# Side-chain replacements in a nanobody directed at YbeM

The target is the putative protein YbeM from Escherichia coli.

Target sequence: MMTTILTIHVPSTPGRAWNMLVALQAGNIVARYAKLHLYDAFAIQESRRVDAGNEIAPLLEVEGMKVGLMTCYDLRFPELALAQALQGAEILVLPAAWVRGPLKEHHWSTLLAARALDTTCYMVAAGECGNKNIGQSRIIDPFGVTIAAASEMPALIMAEVTPERVRQVRAQLPVLNNRRFAPPQLL

Starting nanobody, numbered sequentially along its chain: QVQLQESGGGLVQAGGSLRLSCTTSGFTSDFLQYSWFRQAPGEEREFVGAISWYGGSTDYADSVEGRFTISRDNAKNTFYLQMNSLKTEDTAVYYCARVAAIRLGGVLIYANPVWGQGTQVTVSS

This is the structural model for those sequences.
Amino acid sequence: MMTTILTIHVPSTPGRAWNMLVALQAGNIVARYAKLHLYDAFAIQESRRVDAGNEIAPLLEVEGMKVGLMTCYDLRFPELALAQALQGAEILVLPAAWVRGPLKEHHWSTLLAARALDTTCYMVAAGECGNKNIGQSRIIDPFGVTIAAASEMPALIMAEVTPERVRQVRAQLPVLNNRRFAPPQLL
Amino acid sequence: QVQLQESGGGLVQAGGSLRLSCTTSGFTSDFLQYSWFRQAPGEEREFVGAISWYGGSTDYADSVEGRFTISRDNAKNTFYLQMNSLKTEDTAVYYCARVAAIRLGGVLIYANPVWGQGTQVTVSS
Repeated sequence: MMTTILTIHVPSTPGRAWNMLVALQAGNIVARYAKLHLYDAFAIQESRRVDAGNEIAPLLEVEGMKVGLMTCYDLRFPELALAQALQGAEILVLPAAWVRGPLKEHHWSTLLAARALDTTCYMVAAGECGNKNIGQSRIIDPFGVTIAAASEMPALIMAEVTPERVRQVRAQLPVLNNRRFAPPQLL
Repeated sequence: QVQLQESGGGLVQAGGSLRLSCTTSGFTSDFLQYSWFRQAPGEEREFVGAISWYGGSTDYADSVEGRFTISRDNAKNTFYLQMNSLKTEDTAVYYCARVAAIRLGGVLIYANPVWGQGTQVTVSS
């Protein structure tokens, strides 16, 4: 059985939309997530035409593994990944159209690894390719190791992900249990 | 804990037929599918075909469509791969698996797969 994750724009009010992540199984929507952090940076203003989401999506469960949902710019905000990890996420998925620009490939690489390590989750990132976007899809394990990666060109990358690897890493690096701050809360 | 065990592999002449069995133990879920994969020496595992446990729908790789048929017997917790018109290219270790795939763009992950031990199929010319 295949779970397909993609983003679409869903009309909200006239001339405006949500940037919606959807998960599909057998043609049915089984999860939705409206992007929380709109890309208002580097002379771009997504909020001009897109409404921000107002909730952290419930975790999606696939074969006993819990999946946290994130979209693009959310990567720059560690609180979303952490909140989902504290709810039991083992895998974080991130579809993204990461825009080209100075040092932005470095930001992508740095932040993906950091989010995997901060949460001891798999980080599974699909980067859109093309003239304006960097590509560079990656699968990173809970110990921050890149286990599959694409170039800036279209490619299919794949890996197995397991709860055993998550447990093994968390036994050695129990950062979620060692925290001294309260769990993040959405405003 | 789910366990998968293949049987029925062996040596067969090209043009012949062989039937593989996969017996499952433990809990089954309506949202899971059971699949056949194969792996030739020095190659990655290749999808062969799948059957949904609940709906009975099947899907096959292009290389085997029309020659291979997947079926199931829920009373015995068993599913089968009937292989007809075998070719030497079909020589491989055949695995049954319970998998859940997640696809986003050009990224495909297999979440918590359960694999059988494999059974050798050898097709002689």

All structures and all effects of sequence changes described here are computed predictions, not measurements.

## Design 1: F31K and L108I

The first design combines F31K in CDR1 with L108I in CDR3, and is predicted to bind more tightly than the starting nanobody. Phe31 only grazes target Met1, and Lys31 finds no lasting partner. Ile108 keeps the backbone hydrogen bonds to target Ile157 and Ala159, while its packing shifts from target Met2 and Met158 to Leu156. A β-branched residue may suit this strand-like pairing, although neither replacement is tested alone. Both are carried forward, making this design the incumbent.

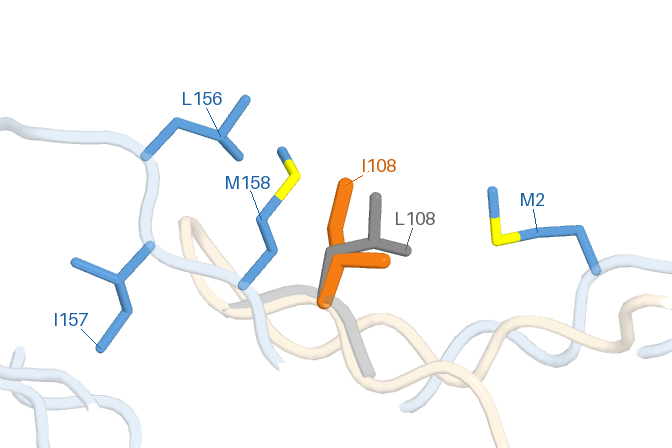
L108I beside target Met2, Leu156, Ile157 and Met158, with the old side chain in gray, the new in orange and target residues in blue. Only one of the repeated predictions is pictured each time, with dashes for its possible hydrogen bonds; the text goes by what most predictions agree on, which may be fewer bonds.

## Design 2: L32Y, L104I and A111R

Against the incumbent, the design with L32Y, L104I and A111R wins on predicted affinity. Position 32 remains marginal, and Ile104 meets the same nonpolar target residues as leucine: Ile5, Val93, Pro95 and Ala126. Where Ala111 hardly reaches the target, Arg111 lies along its Glu63, Met65, Val161 and Pro163 and hydrogen-bonds to the Glu63 backbone. This reach plausibly helps, but CDR1 also changes, with Lys31 gaining backbone bonds to target Met1 and Met2 as Gln33 releases Met1. All three replacements are retained.

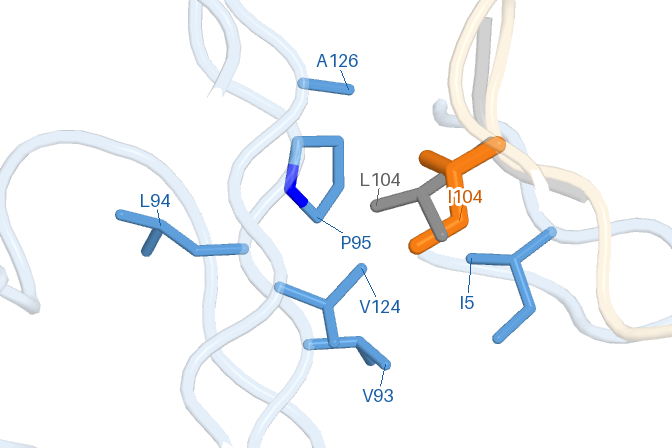
L104I among target Ile5, Val93, Pro95 and Ala126.

## Design 3: Q33L

With Q33L alone, predicted affinity for the target increases. Gln33 of CDR1 only brushes target Met2, whereas Leu33 settles against it. A hydrocarbon side chain is probably a better neighbor for methionine than a polar amide, which is costly to remove from water. This design becomes the incumbent.

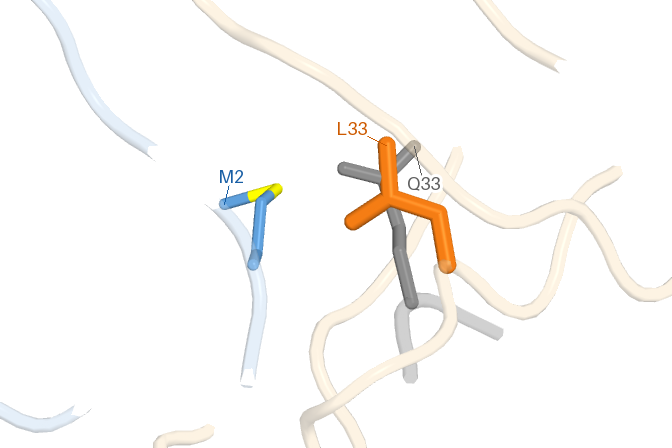
Q33L next to target Met2.

## Design 4: K31Y, L33V and V99M

Owing to K31Y, L33V and V99M together, the modelled complex weakens. Tyr31 keeps contact with target Met1, reaches Ala26 and bonds to the Met2 backbone, but forfeits the salt bridge that the incumbent's Lys31 makes with target Glu63. The shorter Val33 still meets target Met2, and Met99 merely skims target Met158. The lost charge or the smaller residue at 33 could be responsible, and none of the replacements is kept.

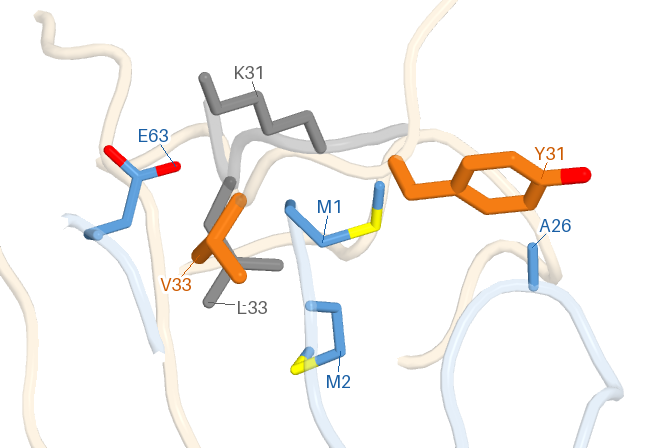
K31Y and L33V with target Met1, Met2, Ala26 and Glu63.

## Design 5: I109T

The I109T design is predicted to bind less tightly than the incumbent. Ile109 of CDR3 occupies a hydrophobic patch formed by target Ile91, Val124, Ile139 and Val161. Threonine no longer reaches Ile91 and brings a hydroxyl into nonpolar surroundings, which likely explains the loss. Binder Arg111 and Pro113 also lose their contacts with target Val161 and Glu160, respectively. Isoleucine stays.

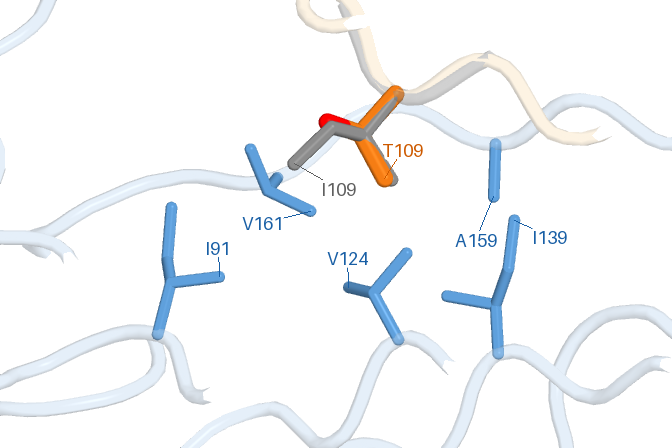
I109T among target Ile91, Val124, Ile139 and Val161.

## Design 6: K31Y, L33V and R111Y

Compared with the incumbent, the design carrying K31Y, L33V and R111Y is expected to bind more weakly. Tyr31 again gives up the salt bridge to target Glu63, while Val33 remains on target Met2. Tyr111 hydrogen-bonds to the target backbone at Val62 instead of Glu63 and leaves target Pro163. The pair shared with design 4, K31Y and L33V, is a reasonable suspect, though unproven. The incumbent stands.

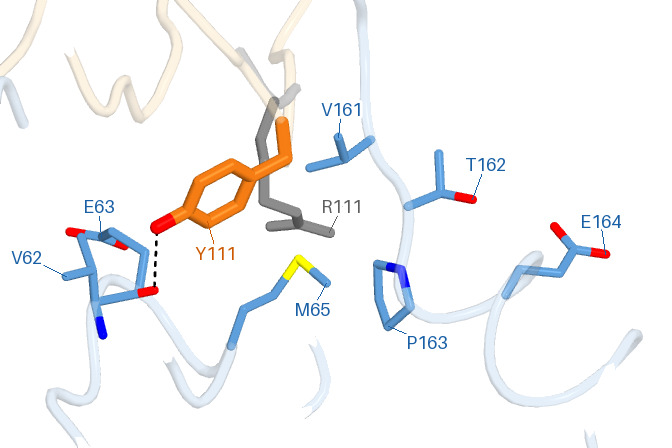
R111Y near target Val62, Glu63, Met65, Val161 and Pro163.

## Design 7: K31F, V107I and I108P

The combination of K31F, V107I and I108P loses heavily to the incumbent on predicted affinity. The nanobody cannot be placed reliably, so its new contacts are uninterpretable. Proline lacks an amide hydrogen and would be expected to disrupt the backbone pairing of position 108 with target Ile157 and Ala159. Phe31 also removes the charge facing target Glu63, so the blame cannot be assigned to proline alone. The design is set aside.

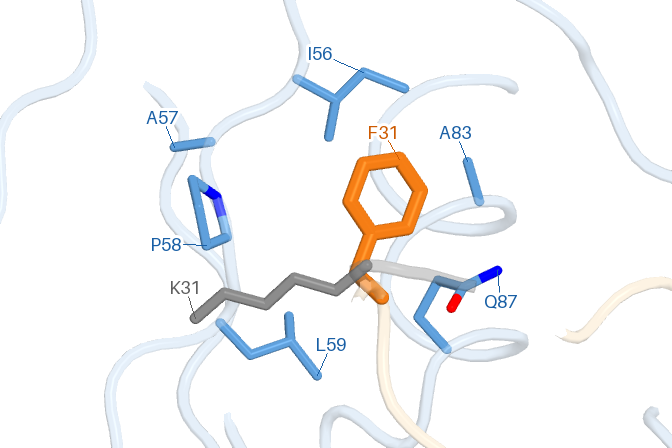
K31F, with the old binder laid onto the new pose, near target Ile56, Ala57, Pro58, Leu59, Ala83 and Gln87.

## Design 8: V107I and R111Y

With V107I and R111Y, computed affinity is maintained. Ile107 keeps valine's contacts with target Ala126, Ile139 and Ile157 and adds Val124, Ala125 and Ser137, without net benefit. Tyr111 still covers target Glu63, Met65 and Val161 and bonds to the Val62 backbone. This suggests that another large hydrogen-bond donor can stand in for arginine, unless the two effects cancel. A tie leaves the incumbent in place.

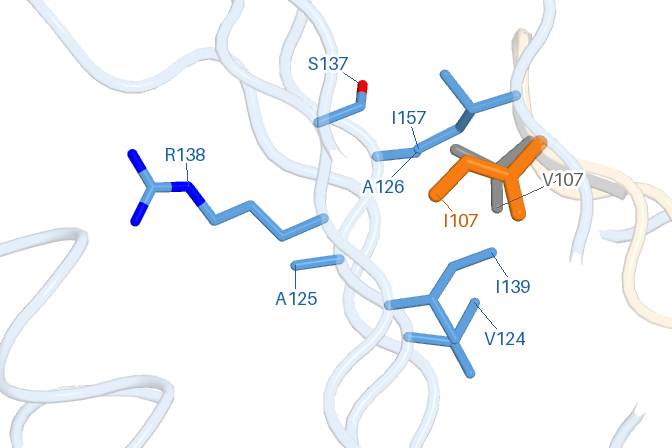
V107I among target Val124, Ala125, Ala126, Ser137, Ile139 and Ile157.

## Design 9: D30S and Y110M

D30S and Y110M together weaken the predicted complex. Ser30 loses the backbone hydrogen bond from Asp30 to target Met2, and binder Leu33 slips off that methionine. Met110 preserves tyrosine's contacts with target Met158, Ala159 and Glu160, along with its backbone bonds to Ala159 and Val161. Either a looser CDR1 or the exchange of a rigid ring for a flexible chain could account for the decline. Neither replacement is adopted.

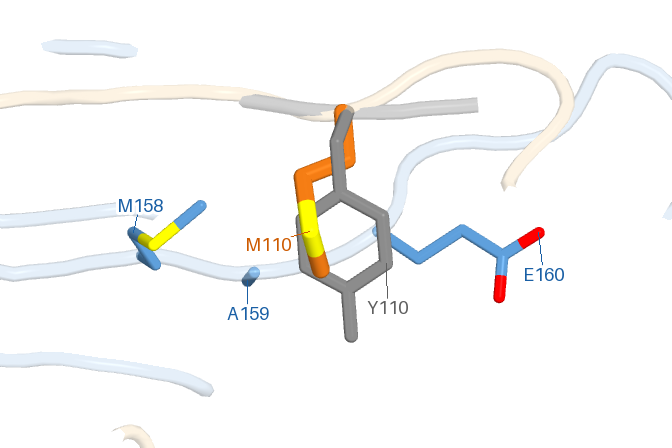
Y110M alongside target Met158, Ala159 and Glu160.

## Design 10: G106I and N112R

The design with G106I and N112R is predicted to bind about as tightly as the incumbent. Ile106 retains glycine's backbone bond to target Ile157 and adds contact with Pro154, Ala155 and Leu156. Arg112 forms a salt bridge with target Glu63, which asparagine scarcely reaches. Binder Leu33 meanwhile loses target Met2, possibly offsetting these additions. The incumbent is unchanged.

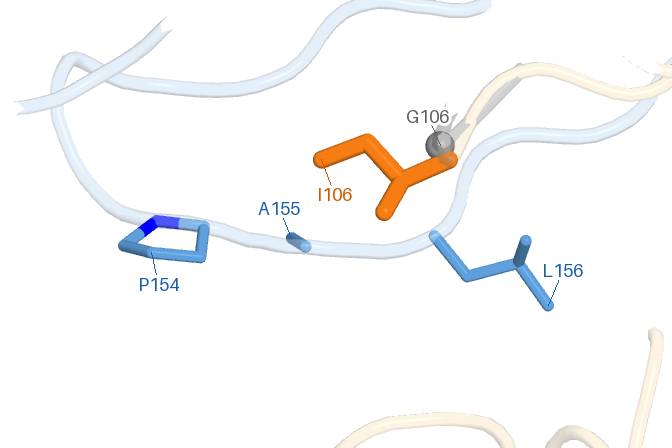
G106I beside target Pro154, Ala155 and Leu156.

## Design 11: D30G, I104L and V107I

The design bearing D30G, I104L and V107I is expected to bind much as the incumbent does. Gly30 gives up the backbone bond to target Met2. Leu104 trades target Val93 for Val124 within the same hydrophobic patch, and Ile107 again spreads over more of the target. Positions 104 and 107 thus appear to tolerate modest aliphatic exchanges. Nothing is carried forward.

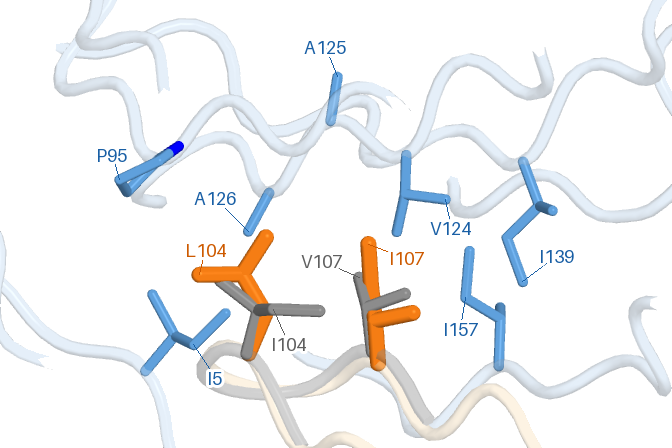
V107I and I104L with target Ile5, Pro95, Val124, Ala126, Ile139 and Ile157.

## Design 12: R111G

Against the incumbent, R111G loses on predicted affinity. Glycine has no side chain to bond to the backbone of target Glu63 or to reach Pro163, and only faint contact with Met65 and Val161 survives. Binder Tyr32 picks up a hydrogen bond to target Glu63, apparently without making up the difference. This single replacement supports a real role for Arg111, which is retained.

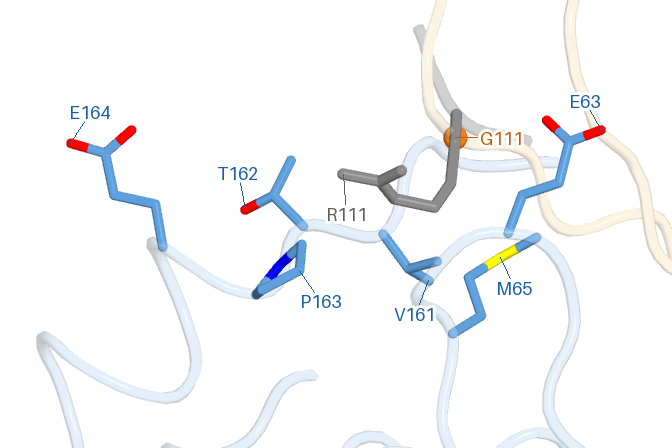
R111G near target Glu63, Met65, Val161 and Pro163.

## Design 13: A101V, V107I and R111G

With A101V, V107I and R111G, predicted affinity decreases sharply. No dependable binding geometry emerges to explain the result. R111G alone costs less, and V107I appears in designs that tie, so suspicion falls on A101V or on the combination. Binder Ala101 rests against target Met2, where a branched side chain might not fit. The incumbent remains.

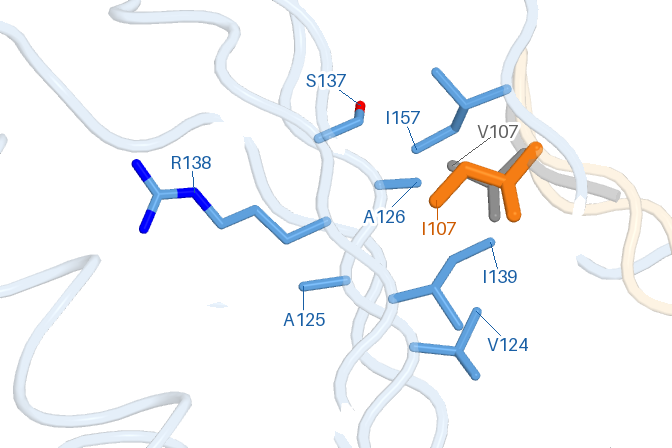
V107I with target Val124, Ala126, Ser137, Ile139 and Ile157.

## Design 14: Y110F

After Y110F, the modelled complex stays about as strong as before. Phe110 lies over target Met158, Ala159 and Glu160 just as tyrosine does, with the same backbone bonds to Ala159 and Val161. The hydroxyl therefore seems dispensable. With no advantage to the exchange, Tyr110 is kept.

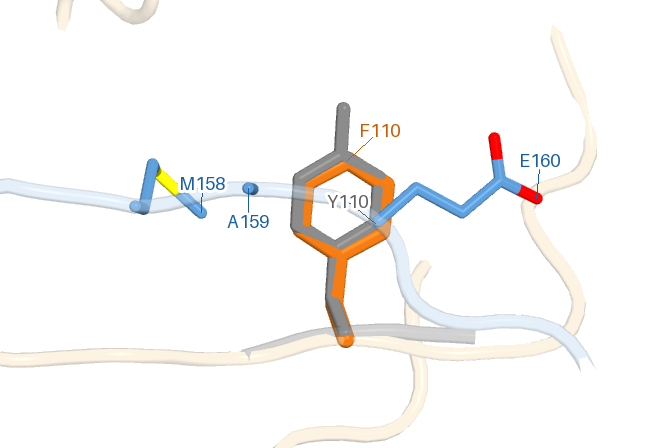
Y110F alongside target Met158, Ala159 and Glu160.

## Design 15: I104Y and P113N

The design with I104Y and P113N is predicted to bind far less tightly than the incumbent, and its position on the target is uncertain. In the incumbent, Ile104 nestles among target Ile5, Val93, Pro95 and Ala126, while Pro113 leans on target Glu160. Tyrosine may be too bulky and polar for that patch, and removing proline may loosen CDR3. The effects cannot be separated, and both replacements are dropped.

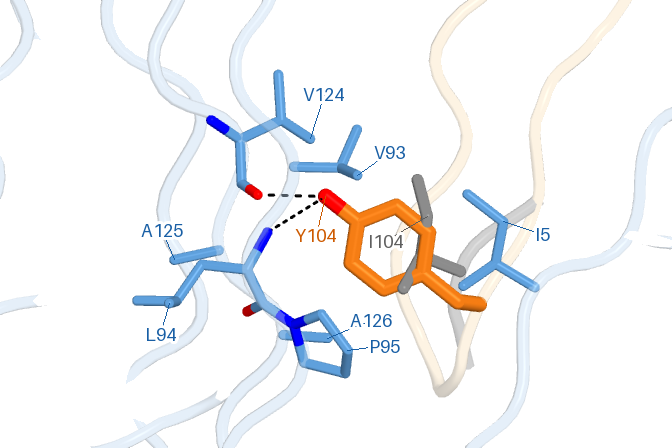
I104Y with target Ile5, Val93, Pro95, Val124 and Ala126.

## Design 16: A101Y and R103M

Relative to the incumbent, A101Y with R103M gives weaker predicted binding. Tyr101 stays against target Met2 and gains backbone bonds to Met1 and Thr3, while Met103 keeps the backbone pairing with target Thr3 and Ile5. These local contacts do not explain the loss. It may be indirect, since binder Leu33 moves from target Met2 to Met158 and binder Pro113 leaves target Glu160. The incumbent is retained.

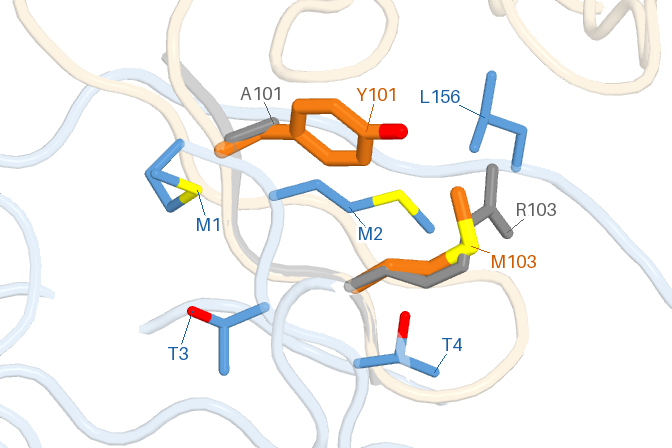
R103M and A101Y near target Met1, Met2, Thr3, Thr4 and Leu156.

## Design 17: R103F

Against the incumbent, R103F probably loses on predicted affinity. Phe103 preserves arginine's backbone bonds to target Thr3 and Ile5 and adds contact with Met2 and Thr4, so the contacts offer no clear reason. Both this design and design 16 put a nonpolar residue at 103, tentatively suggesting a preference for a polar or charged one. Arg103 stays.

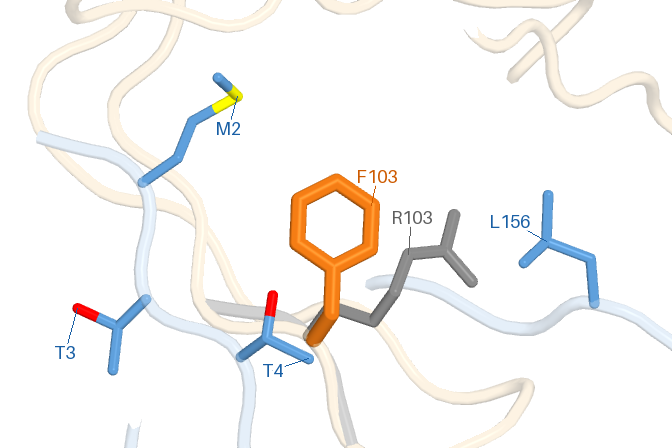
R103F beside target Met2, Thr3, Thr4 and Leu156.

## Design 18: D30G, K31Y and V107I

With D30G, K31Y and V107I, predicted affinity holds roughly steady. Gly30 loses its backbone bond to target Met2, but Tyr31 forms one and reaches target Ala26, while surrendering the Glu63 salt bridge. Ile107 makes its broader set of contacts. K31Y is thus tolerable in this setting, which argues against blaming it alone for designs 4 and 6. The incumbent is not displaced.

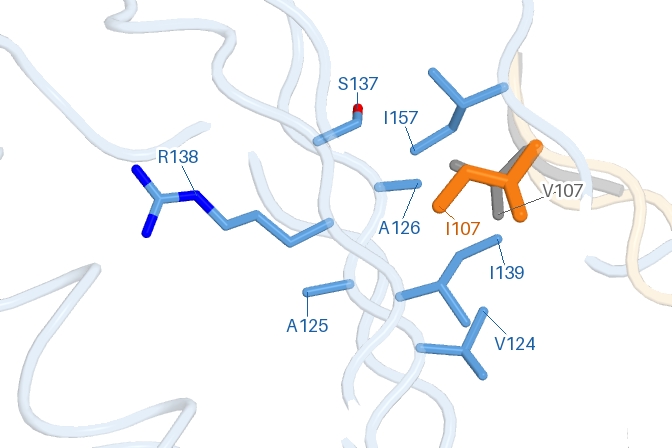
V107I among target Val124, Ala125, Ala126, Ser137, Ile139 and Ile157.

## Design 19: L33T, I102T and I109S

Owing to L33T, I102T and I109S, the predicted complex weakens greatly. Thr33 only grazes target Met2, and Thr102 has little of isoleucine's contact with target Thr3 and Val62. Ser109 retains target Val161 but loses Ile91, Val124 and Ile139. Each replacement sets a smaller, polar residue against a largely nonpolar surface, and the costs probably accumulate, consistent with designs 3 and 5. None is kept.

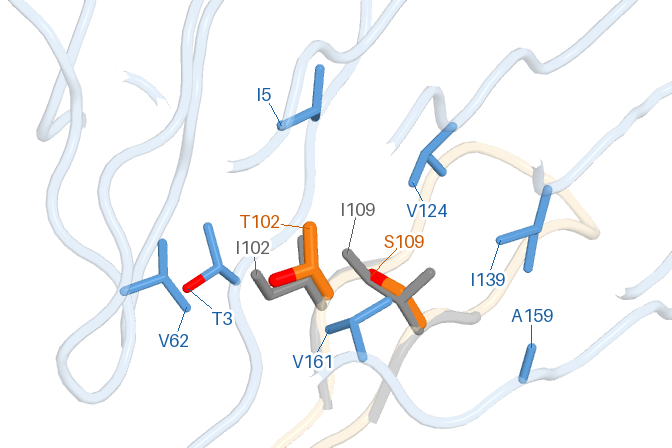
I109S and I102T with target Thr3, Ile5, Val62, Val124, Ile139 and Val161.

## What the predictions favor

The best design overall is design 3, which carries F31K, L32Y, Q33L, L104I, L108I and A111R. It is predicted to bind far better than the starting nanobody, and its interface is modelled with moderate confidence.

Final sequence: QVQLQESGGGLVQAGGSLRLSCTTSGFTSDKYLYSWFRQAPGEEREFVGAISWYGGSTDYADSVEGRFTISRDNAKNTFYLQMNSLKTEDTAVYYCARVAAIRIGGVIIYRNPVWGQGTQVTVSS

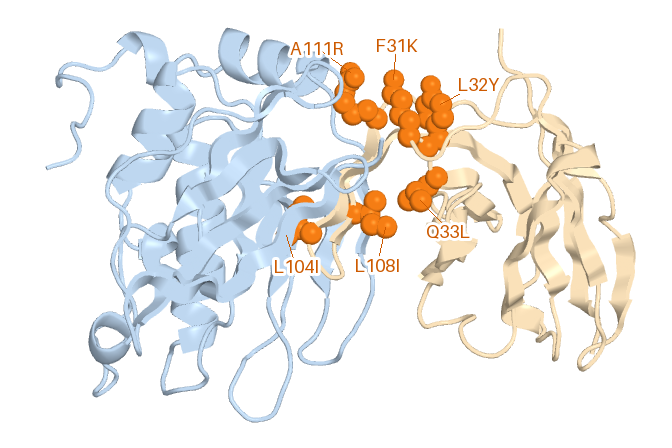
The whole final complex, with the target in pale blue, the binder in pale orange and side chains that differ from the start as orange spheres.

The predictions favor a CDR3 that pairs its backbone with two target segments: binder position 103 with Thr3 and Ile5, and binder positions 106, 108 and 110 with Ile157, Ala159 and Val161. Aliphatic side chains at 102, 104, 107 and 109 cover the adjoining hydrophobic surface. Isoleucine is favored at 109, while leucine or isoleucine appears acceptable at 104, and valine or isoleucine at 107.

Around this core, the favored binder has leucine at 33 against target Met2, tyrosine or phenylalanine at 110, and a large hydrogen-bonding residue at 111 across target Glu63, Met65 and Val161. Alanine at 101 and arginine at 103 are preferred on weaker evidence.

The predictions disfavor small polar residues at the hydrophobic positions, most clearly 109, and glycine at 111. Proline at 108, tyrosine at 104, valine at 33 and larger residues at 101 also look best avoided, although each appears only in combination. Extra contacts do not by themselves improve predicted binding, so preserving the backbone pairing and the hydrophobic fit comes before adding bulk.